Student: The target is the Bacillota protein annotated as NAD(P)H-quinone oxidoreductase subunit I, chloroplastic.

Target sequence: MNIVKIEFDRCKECHYCVKFCPKKILVNGEKINKQGYYTPIVTNMEECIACGTCARVCPEGAIEVMKDVLE

Starting antibody Fv, numbered sequentially along each chain: VH: EVQLVESGGGLVQPGGSLRLSCAASGFTSDVSITNWVRQAPGKGLEWVGQIKSAGDYSTTHYAESVKGRFTISRDDSKNSLYLQMNSLKTEDTAVYYCAREVIERGEESEYWGQGTTVTVSS VL: DIVMTQTPLSLSVTPGQPASISCKSSQSLLDKNGNTWLNWVLQKPGQSPQRLIYEVSNRASGVPDRFSGSGSGTDFTLKISRVEAEDVGVYYCMQDTDLVTFGQGTKLEIK

Tutor: Every structure here, and every gain, loss or neutral effect, is computed rather than measured.

Student: The first trial is VH D30->Q in CDR-H1, where the aspartate forms a salt bridge with target R56. What's the predicted effect on binding?

Tutor: Neutral. The glutamine only grazes R56, and VH A54 loses contact with target T53. The salt bridge appears dispensable. The starting design remains the baseline, which changes only when a trial improves on it.

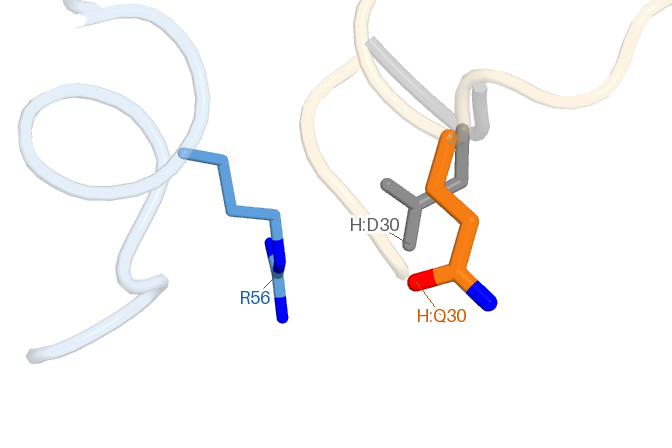
VH D30->Q beside target R56, with the old side chain gray, the new one orange and target residues blue. The close-ups each come from a single predicted structure, whose polar contacts are dashed; the discussion ignores those that don't recur across predictions.

Student: VH V31 rests against target F20, T53, R56 and V57, and VH Y57 against target P22 and I49. VL N33 touches target V27 and makes a backbone hydrogen bond to N28. Does VH V31->Y + VH Y57->K + VL N33->Y compromise recognition?

Tutor: Yes, predicted recognition is compromised. No reliable bound structure emerges, and the loss can't be assigned to any one substitution.

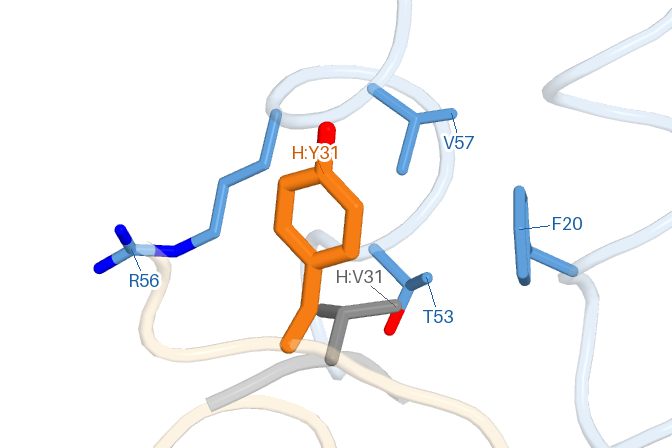
VH V31->Y with target F20, T53, R56 and V57.

Student: VH E104, in CDR-H3, has no consistent target contact. Does VH E104->D impair binding?

Tutor: No; modelled binding is left intact. The aspartate finds no steady partner either, so shortening this acid probably matters little.

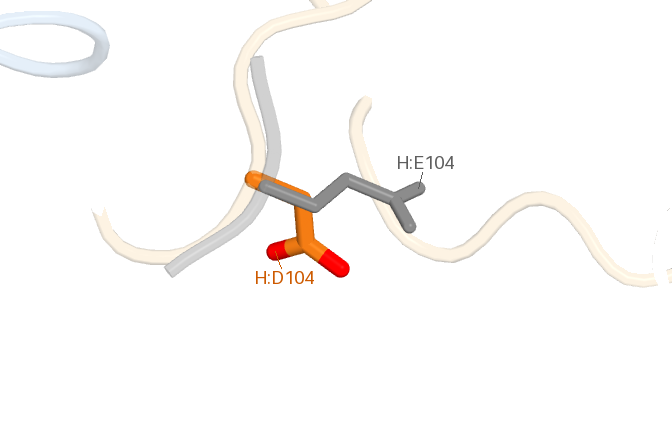
VH E104->D, with no target residue near enough to draw.

Student: Its neighbor VH I103 sits against target Y16, F20 and V57. What does VH I103->L do to affinity?

Tutor: It reduces predicted affinity, and the leucine can't be placed with confidence. Both residues are hydrophobic and equal in size, but leucine branches farther from the backbone, so this patch may be sensitive to shape.

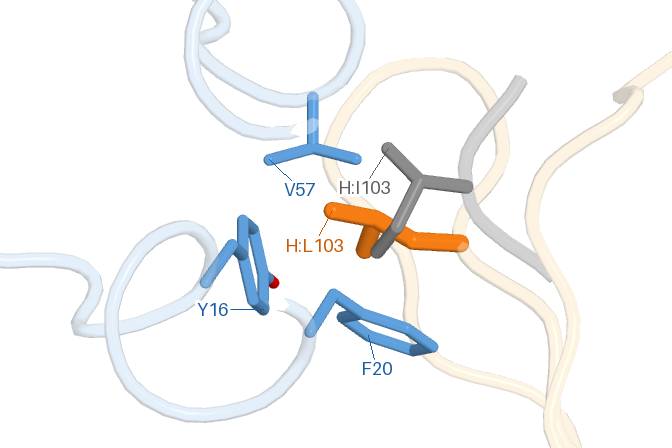
VH I103->L with target Y16, F20 and V57.

Student: VL D96, in CDR-L3, just brushes target K19. Does the antibody bind better with VL D96->M?

Tutor: No, it is predicted to bind worse. The new contacts are uncertain, but a negative charge near that lysine may help even without close contact.

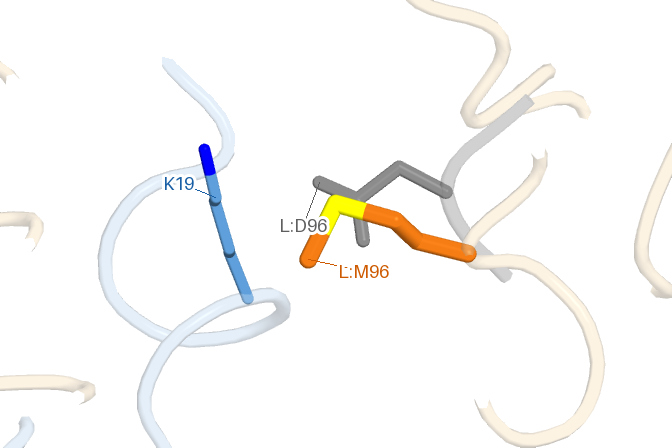
VL D96->M with target K19.

Student: VH S32, in CDR-H1, makes only glancing contact with target F20. What's the predicted effect of VH S32->I on binding?

Tutor: Negative. There is no dependable structure to explain why. Perhaps a bulkier, branched side chain crowds the loop.

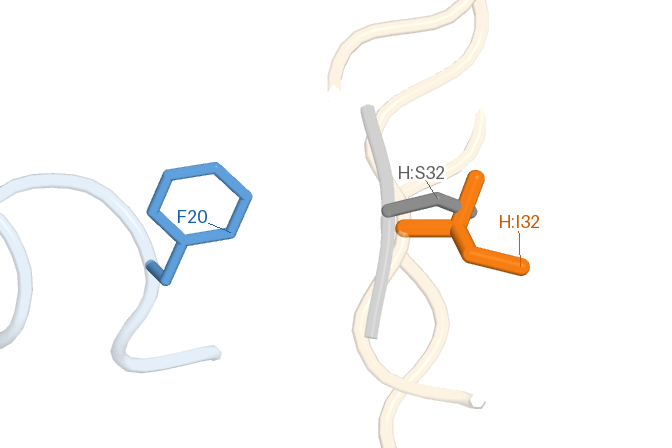
VH S32->I with target F20.

Student: VH E108, in CDR-H3, forms a salt bridge with target K19, lies against target Y16 and makes a backbone hydrogen bond to it. Does VH E108->L compromise recognition?

Tutor: No, predicted recognition is about the same. Leucine keeps the hydrogen bond and touches target Y16, K19 and F20, while VH A54 loses target T53. Nonpolar contact plausibly makes up for the salt bridge. The baseline keeps its glutamate.

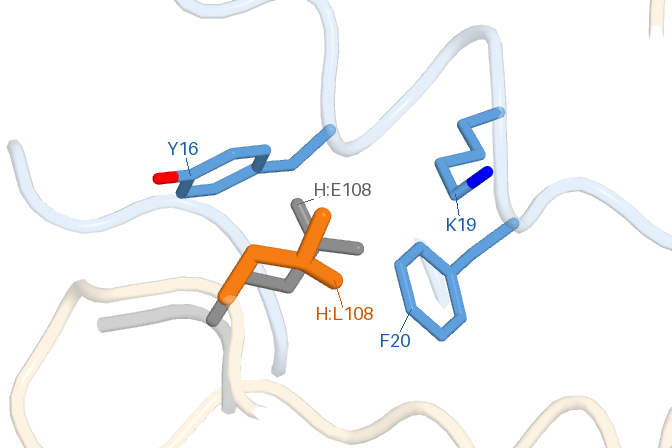
VH E108->L with target Y16, K19 and F20.

Student: Does VH E108->K, replacing that same partner of target Y16 and K19, impair binding?

Tutor: Yes, modelled binding is impaired, with no trustworthy arrangement of the complex. Since leucine is tolerated, the likely problem is a positive charge beside K19 rather than the missing acid.

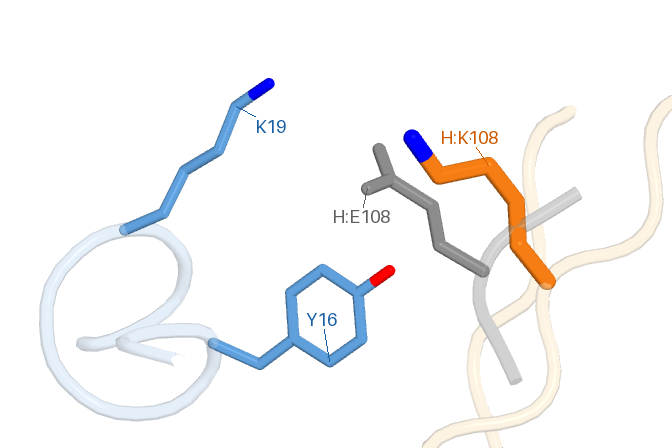
VH E108->K with target Y16 and K19.

Student: VH D30 pairs with target R56, VH E107 skims target Y16, and VL D98 forms a salt bridge with target K24. What does VH D30->Q + VH E107->F + VL D98->Y do to affinity?

Tutor: It lowers the expected affinity and leaves the bound geometry unclear. VH D30->Q is neutral alone, which points to the other substitutions or the combination. Removing three acids may be costly against a surface bearing several positive charges.

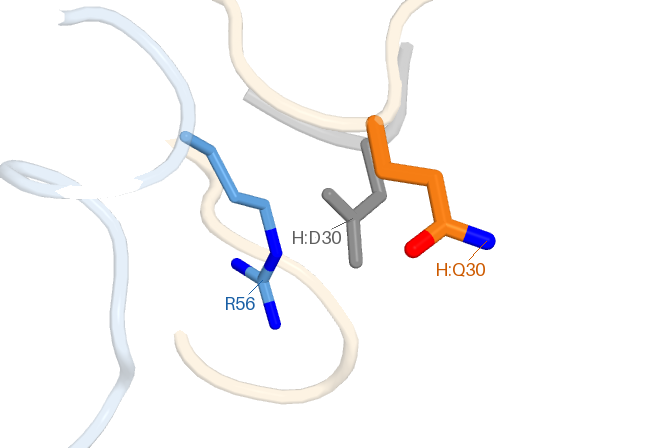
VH D30->Q with target R56.

Student: VH K52, in CDR-H2, lies close to target K24. Does the antibody bind better with VH K52->Q?

Tutor: Yes, better by prediction, and this becomes the baseline. Glutamine hydrogen-bonds to the backbone of target F20 and rests on P22. That, with relief of the repulsion between lysines, probably outweighs what is lost: VH V31 against target T53, VH I33 against target K19, and the backbone bond between VL N33 and target N28.

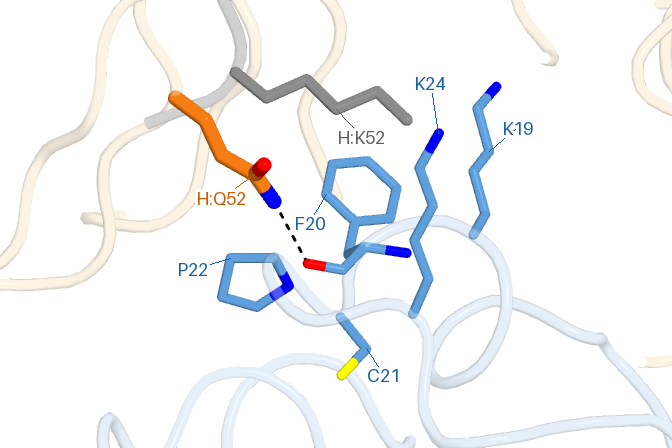
VH K52->Q with target K19, F20, C21, P22 and K24.

Student: Back at VH I103, against target Y16, F20 and V57, what's the predicted effect of VH I103->V on binding?

Tutor: Positive, so it joins VH K52->Q in the baseline. Valine touches the same residues, so the contacts alone don't explain the gain. It keeps the branch near the backbone that leucine lacks, and being smaller than isoleucine, it may fit with less strain.

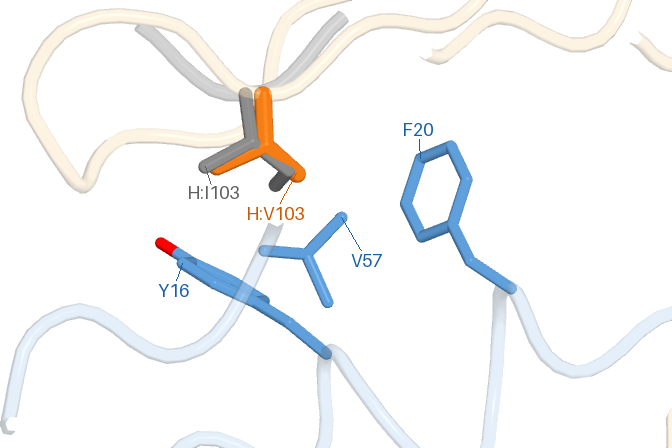
VH I103->V with target Y16, F20 and V57.

Student: VH E101, in CDR-H3, makes a salt bridge with target K19 and touches target F20. Does VH E101->Y compromise recognition?

Tutor: Yes, predicted recognition is severely compromised. Tyrosine still meets F20, but the salt bridge goes, and VH E108 loses both its hydrogen bond and its packing with target Y16. VL R51 is no longer near the like-charged K19, but that doesn't compensate. The glutamate likely anchors the lysine and helps seat the loop.

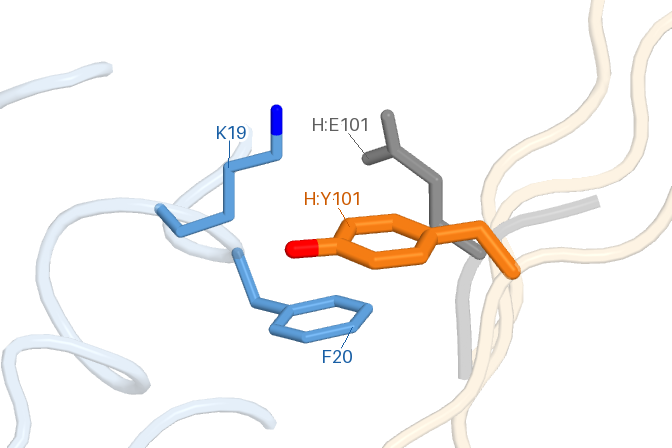
VH E101->Y with target K19 and F20.

Student: VL N33, in CDR-L1, now simply leans on target V27. Does VL N33->V impair binding?

Tutor: No; computed binding is left intact, and the baseline stays. Valine also meets V27. Elsewhere, VH V31 trades target V57 for T53, VH A54 trades target T53 for C51, VH Y57 loses target C51, and VL N35 gains a hydrogen bond to target N28. These shifts seem to cancel.

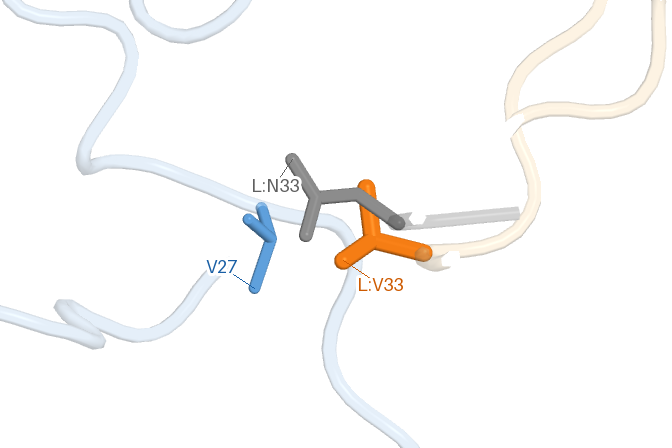
VL N33->V with target V27, the old binder laid onto the new pose.

Student: VH I33, in CDR-H1, contacts target F20. What does VH I33->W do to affinity?

Tutor: It reduces modelled affinity. Tryptophan reaches target K19 as well as F20, but VH Q52 loses its hydrogen bond to the F20 backbone. The large ring may disturb a bond worth more than the added contact.

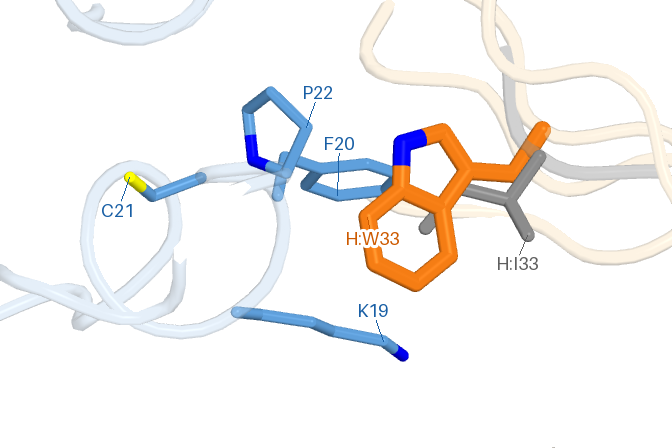
VH I33->W with target K19, F20, C21 and P22.

Student: In the baseline, VH Q52 makes that bond and touches target P22. Does the antibody bind better with VH Q52->L?

Tutor: No, the prediction is worse. Leucine lies against target F20 and P22, but its side chain can't hydrogen-bond. VH E101 also loses target F20, while VL N35 gains a bond to target N28. Glutamine beats both lysine and leucine, suggesting that its bond matters beyond removal of the charge.

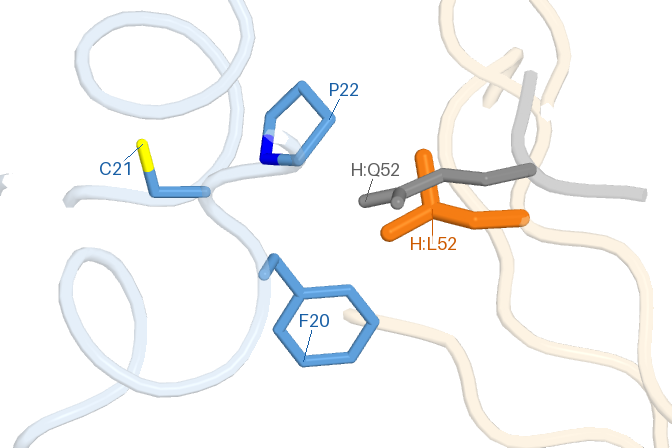
VH Q52->L with target F20, C21 and P22.

Student: VH E108 now touches target F20 as well as Y16 and K19, while VL D31 and VL N58 have no stable target contacts. What's the predicted effect of VH E108->L + VL D31->E + VL N58->K on binding?

Tutor: Positive, and all three are kept. VH L108 gives up the salt bridge but retains the backbone bond to target Y16 and packing against Y16 and F20. VL E31 has no steady partner, and VL K58 lightly touches target E13, C14 and H15.

Contacts appear between VH V31 and target T53, VL N35 and target N28, and VL E55 and target H15, while VH A54 loses target T53 and VH Y57 loses target C51. The new lysine may be attracted to target E13, but no substitution can take the credit, and VH E108->L alone is neutral on the starting design.

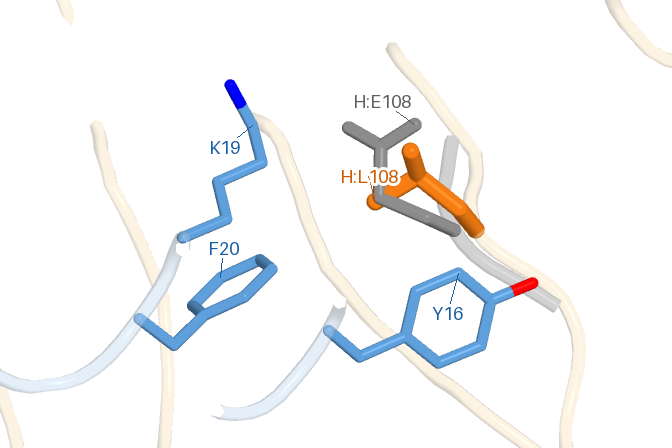
VH E108->L with target Y16, K19 and F20.

Student: Which design ranks highest overall?

Tutor: The one with VH K52->Q + VH I103->V + VH E108->L + VL D31->E + VL N58->K. It is predicted to bind far better than the start, with moderate confidence in its interface.

Its sequence is: VH: EVQLVESGGGLVQPGGSLRLSCAASGFTSDVSITNWVRQAPGKGLEWVGQIQSAGDYSTTHYAESVKGRFTISRDDSKNSLYLQMNSLKTEDTAVYYCAREVVERGELSEYWGQGTTVTVSS VL: DIVMTQTPLSLSVTPGQPASISCKSSQSLLEKNGNTWLNWVLQKPGQSPQRLIYEVSKRASGVPDRFSGSGSGTDFTLKISRVEAEDVGVYYCMQDTDLVTFGQGTKLEIK

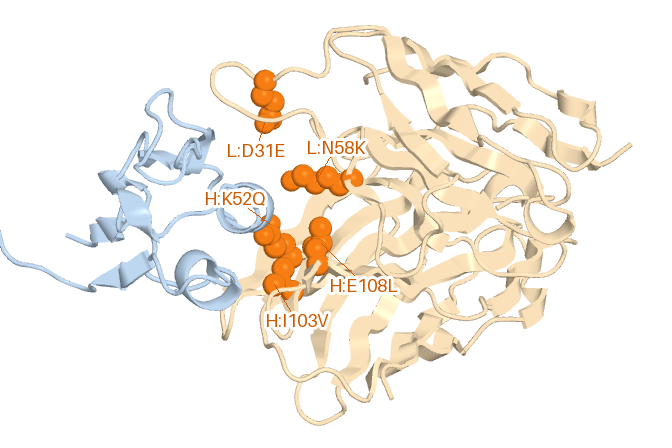
The final complex, with the target pale blue, the binder pale orange and side chains that differ from the start as orange spheres.

Student: What does this target want from a binder?

Tutor: The predictions favor acids around target K19, especially VH E101 and also VL D96, both of which form salt bridges with it in the final design. Across the hydrophobic patch of target Y16, F20 and V57, they favor modest nonpolar side chains: valine at VH 103, supported by VH V31 and VH I33. At VH 52, they favor an uncharged hydrogen-bonding residue that reaches the target's F20 backbone.

VH 108 accepts glutamate or leucine, either of which keeps the backbone bond to target Y16, and VH 30, VH 104 and VL 33 tolerate the single substitutions tried. The predictions argue against lysine at VH 52 or VH 108, leucine at VH 52 or VH 103, added bulk at VH 32 or VH 33, and most strongly against trading VH E101 for tyrosine.